The starting design is a nanobody that sits against an HTH cro/C1-type domain-containing protein from Alphaproteobacteria, cupping a target loop while its CDR3 lies across the neighbouring helices. Every structure and every effect on binding described here comes from computation, not experiment.

Target: MISARQIRAARALLGWSQQDLADRAIISVNALRRLEAEQVDPRLSTISAIKAALEGAGIEFQSADQTKGEGVRLRSP

Starting nanobody: QLQLVESGGGLVQAGGSMRLSCAASRNAPSVIYGWHRQAPGKQRELVAKIHGTSTDYADSVKGRFTISRDNTKNTVYLQMNSLKVEDTAVYYCAALDFKLFGIYWGQGTQVTVSS

Numbering runs sequentially along each chain, not by an antibody scheme. The centre of the site is target I26, surrounded by binder I32, H36, L46, K49, L96 and I103, with K49 also hydrogen bonding to its backbone. In CDR3, L96, F98 and F101 together cover the target's helical S48, A49 and A52. From the framework, R44 forms a salt bridge with target D23, and W105 leans on the same residue. Each variant is compared with the reference, the best design so far.

Relative to the start, I103→L is predicted to bind far worse. The CDR3 isoleucine rests on target R24 and I26, whereas leucine yields no reliable bound arrangement. The two are the same size, so shape presumably matters here.

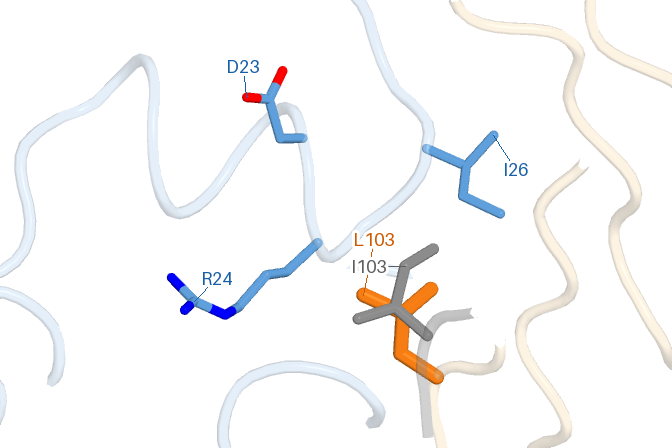
I103→L beside target D23, R24 and I26, with the old side chain gray, the new one orange and target residues blue. Only one of the repeated predictions is pictured each time, with dashes for its possible hydrogen bonds; only those that persist from model to model count as bonds in the text.

With F98→M, predicted affinity stays about where it was. Methionine covers target S48, A49 and A52 as phenylalanine does, suggesting that this patch of small side chains needs a hydrophobic cover but no ring. F98 stays.

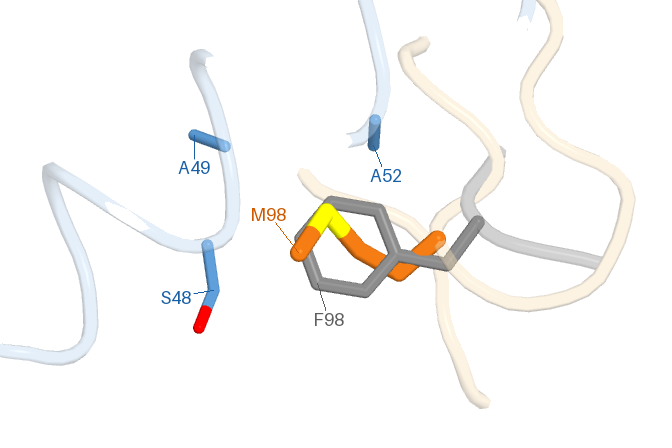
F98→M with target S48, A49 and A52.

If G34→I is engineered into the binder, the target is expected to find it a far looser partner. This CDR1 glycine only grazes target I26, and with isoleucine no convincing complex emerges. A side chain here probably takes space that the target loop needs.

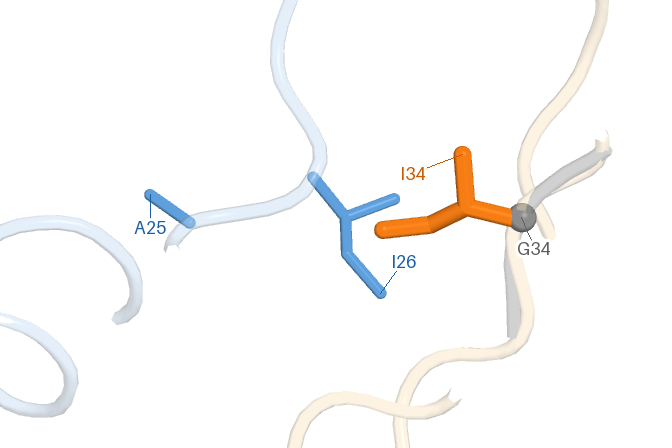
G34→I laid onto the earlier design's pose, with target A25 and I26.

Compared with the reference, F101→K is predicted to bind better. This CDR3 position trades a nonpolar contact with target A52 for a salt bridge to E55, further along the helix. Pairing charges seems worth more here than covering an alanine, and K101 is carried forward.

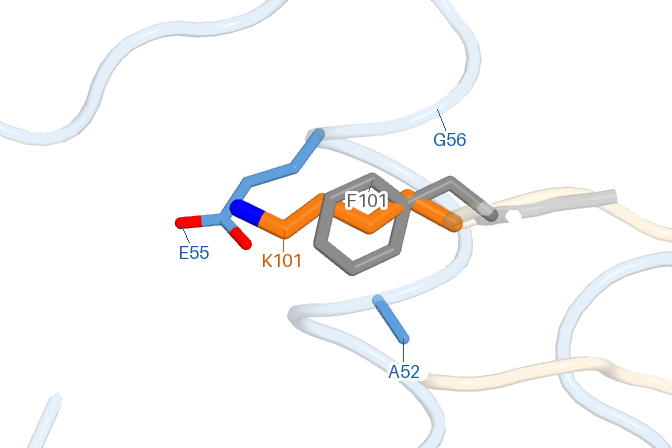
F101→K with target A52, E55 and G56.

With A28→P, computed affinity is essentially unchanged. Neither residue keeps a contact with the target, and this part of CDR1 apparently tolerates proline's rigidity without profiting from it. The reference keeps A28.

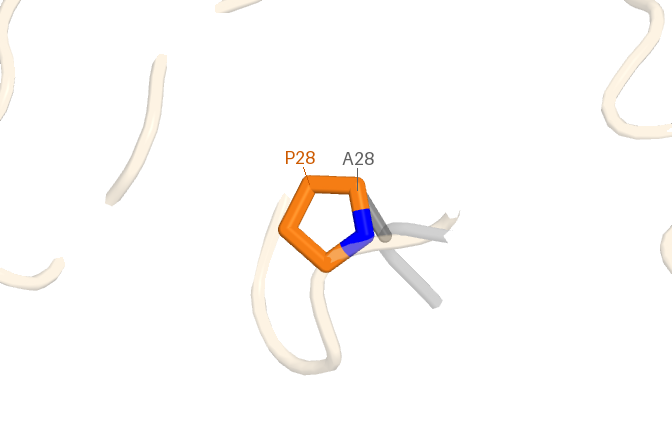
A28→P, with no target residue close enough to draw.

L96→V + I103→V is predicted to make the nanobody a looser partner. Both CDR3 side chains shorten: position 96 loses target A25, and position 103 loses target I26. Binder G102 gains a backbone-to-backbone hydrogen bond with target A52, while binder F98 lets go of that alanine. The new bond seems not to repay the thinner packing.

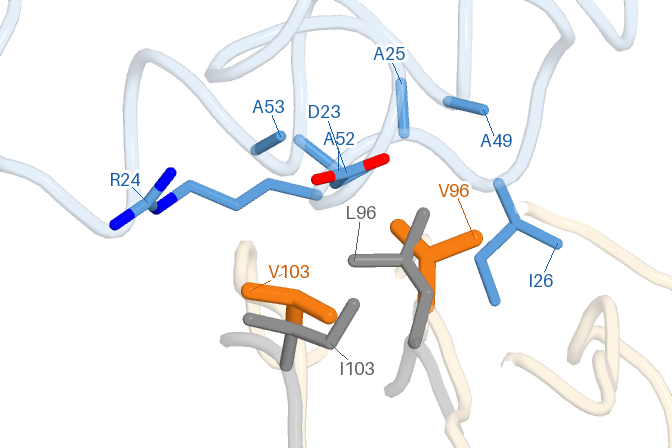
L96→V + I103→V with target residues including R24, A25, I26, A49 and A52.

Against the reference, G34→R is expected to bind far worse. Glycine's light touch on target I26 gives way to a complex that cannot be placed with confidence. A charged side chain fares like the hydrophobic isoleucine, which points to lack of room.

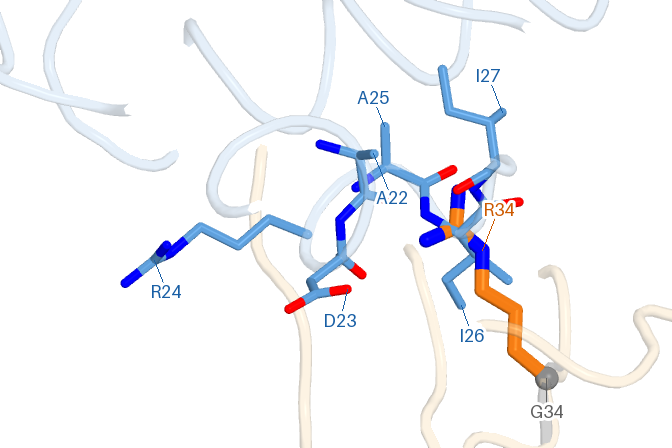
G34→R laid onto the earlier design's pose, with target A22 through I27.

With F98→W, modelled affinity falls sharply. Tryptophan keeps target S48 but loses A49 and A52. The larger, rigid ring probably cannot settle against the helix as phenylalanine and methionine do.

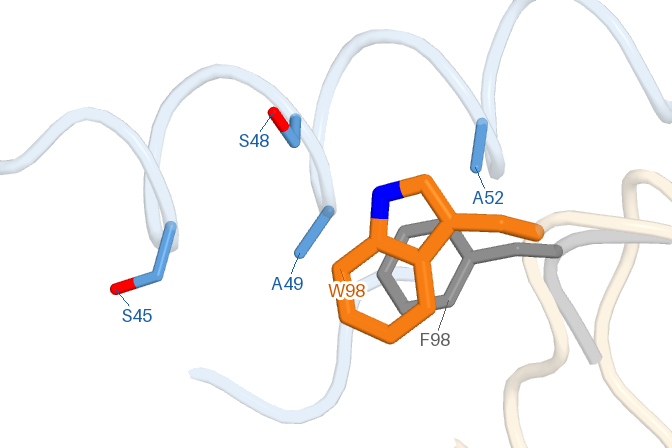
F98→W with target S45, S48, A49 and A52.

Given L96→Y, the target is expected to find the binder a much looser partner. Leucine nestles among target A25, I26 and A49, while tyrosine leaves no dependable docking. This nonpolar recess is likely too tight for a ring with a hydroxyl.

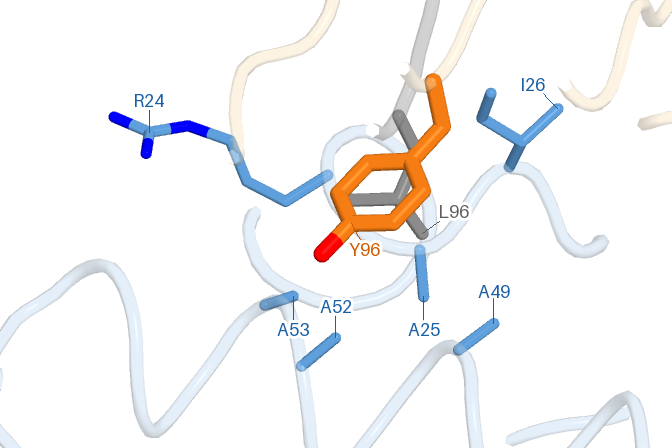
L96→Y with target residues including A25, I26 and A49.

Relative to the reference, F98→S is predicted to bind worse. Where phenylalanine spans target S48, A49 and A52, serine merely brushes A52. Binder L96 picks up target A52 and A53, but binder K101 loses its salt bridge to E55. A small polar residue seems to leave the helix underpacked.

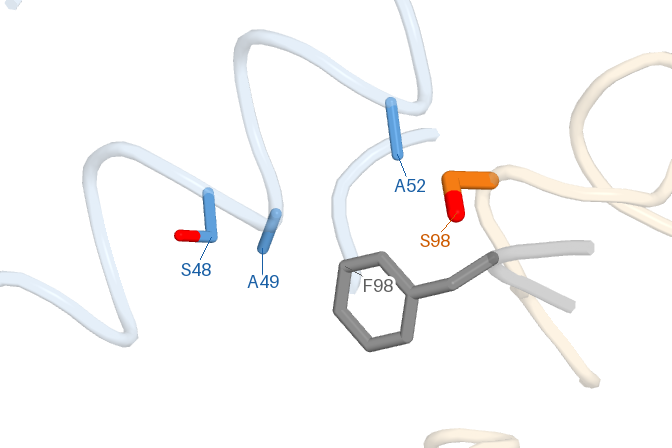
F98→S with target S48, A49 and A52.

With L96→V alone, predicted affinity drops steeply. Leucine's hold on target A25, I26 and A49 is replaced by no trustworthy binding mode, perhaps because valine is too short. The same mutation costs less alongside I103→V, a difference the contacts do not clearly explain.

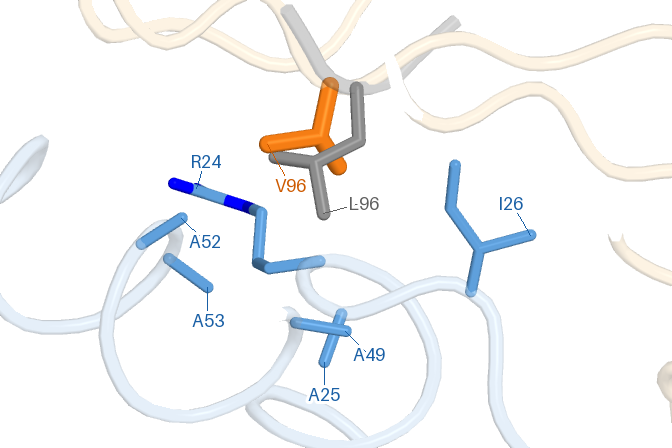
L96→V with target residues including A25, I26 and A49.

Introducing S30→D + K99→D is predicted to give the target a tighter partner. Neither position, in CDR1 and CDR3 respectively, touches the target steadily before or after, although binder L96 gains target A52. The added negative charge may suit the target at longer range, or the loops may settle differently. Neither mutation can be credited alone, and both enter the reference.

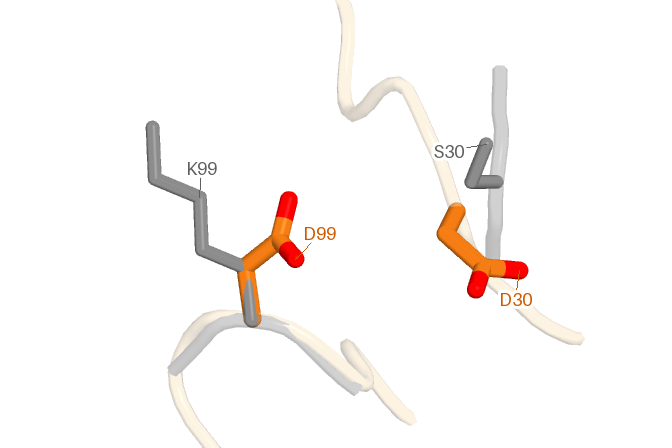
S30→D + K99→D, with no target residue close enough to draw.

Set against this new reference, I32→W is expected to bind far worse. The CDR1 isoleucine touches target I26, while tryptophan also reaches I27, S45 and A49, and binder L96 gains target A53. However, binder K49 loses its hydrogen bond to the I26 backbone. The bulky ring may lever the loop out of its seat, at a cost that broader contact cannot recover.

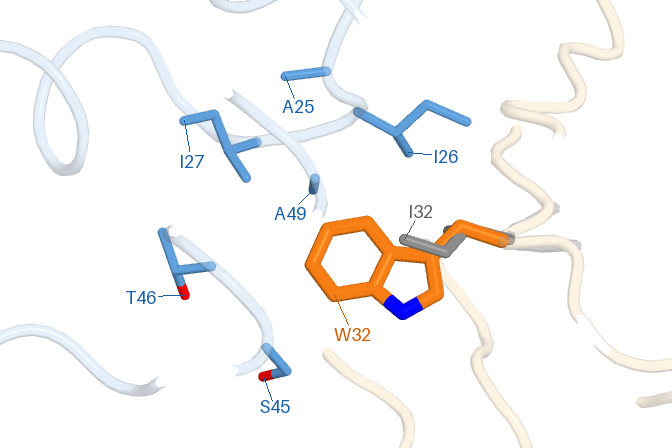
I32→W with target residues including I26, I27, S45 and A49.

With L96→I + I103→T, computed affinity falls. Binder I96 keeps target A25, I26 and A49 but loses A52. Binder T103 stays on target R24 and hydrogen bonds to its backbone, yet no longer reaches I26. As with the double valine variant, a polar bond seems a poor exchange for hydrophobic packing, though the two mutations cannot be separated.

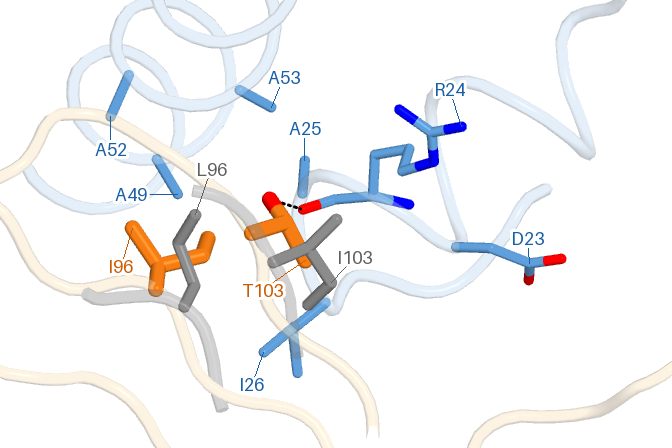
L96→I + I103→T with target residues including R24, A25, I26, A49 and A52.

If A94→L is built in, the binder is expected to be a far looser partner. Both side chains, at the base of CDR3, touch target I26, so the contacts alone do not explain the loss. Leucine may overfill the hollow that receives I26.

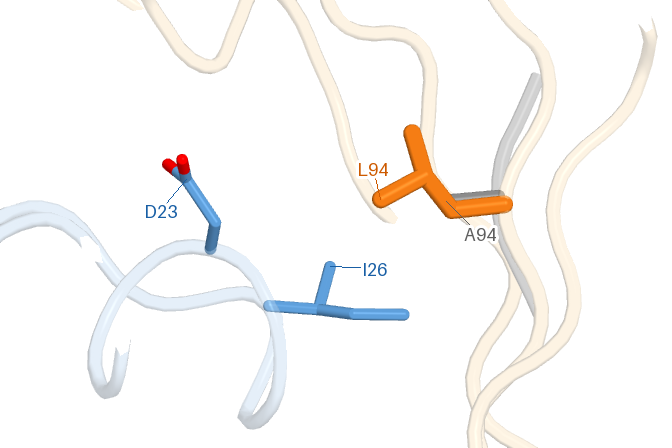
A94→L with target D23 and I26.

Compared with the reference, G102→A is predicted to bind better. Neither residue holds a lasting target contact, and binder L96 loses target A52, so the contacts offer no explanation. Alanine might restrict CDR3 to shapes nearer the bound one. A102 is carried forward.

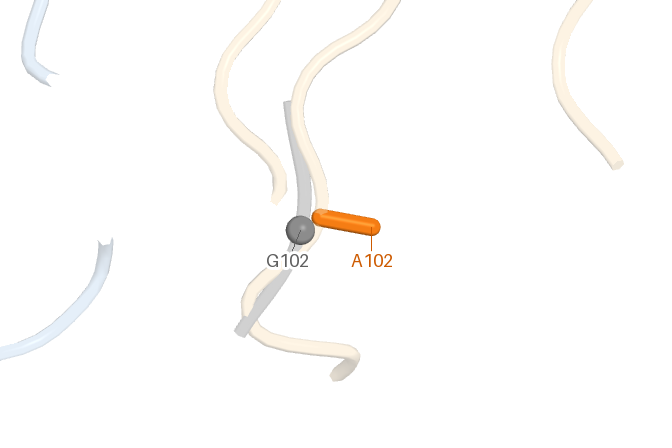
G102→A, with no target residue close enough to draw.

With L96→D, predicted affinity falls a long way. Leucine lies against target A25, I26 and A49, whereas aspartate gives no credible complex. Burying a carboxylate among these nonpolar residues would probably strip away its water without supplying a partner.

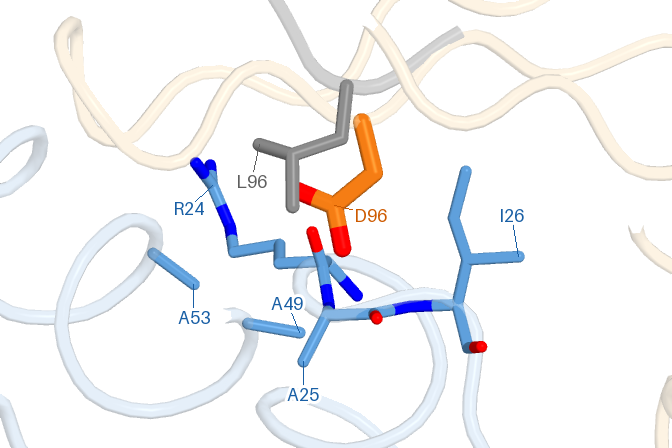
L96→D laid onto the earlier design's pose, with target residues including A25, I26 and A49.

The best design of the series carries S30→D + K99→D + F101→K + G102→A and is predicted to bind far better than the start. Its confidently modelled interface keeps the cup around target I26, while binder R44 now makes a backbone hydrogen bond with target Q19 in place of its salt bridge to D23.

Final nanobody: QLQLVESGGGLVQAGGSMRLSCAASRNAPDVIYGWHRQAPGKQRELVAKIHGTSTDYADSVKGRFTISRDNTKNTVYLQMNSLKVEDTAVYYCAALDFDLKAIYWGQGTQVTVSS

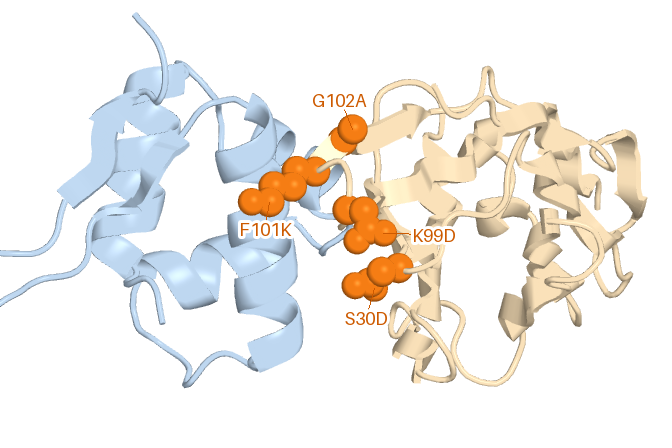
The whole final complex, with the target pale blue, the binder pale orange and side chains that differ from the start as orange spheres.

The predictions favor, above all, a snug, largely hydrophobic socket for target I26. Binder I32, H36, L46, L96 and I103 line it, K49 holds the loop's backbone, and small residues at 34 and 94 appear to leave the necessary room. Leucine at 96 and isoleucine at 103 are preferred even over close relatives. Along the target helix, the models favor phenylalanine or methionine at binder position 98 and a lysine at 101 to pair with target E55. Away from direct contact, they favor alanine at binder position 102 and the aspartates at 30 and 99 taken together. They argue against bulk at binder positions 32, 34 and 94, a shorter, aromatic or acidic residue at 96, tryptophan or serine at 98, and giving up packing around target I26 for a new hydrogen bond.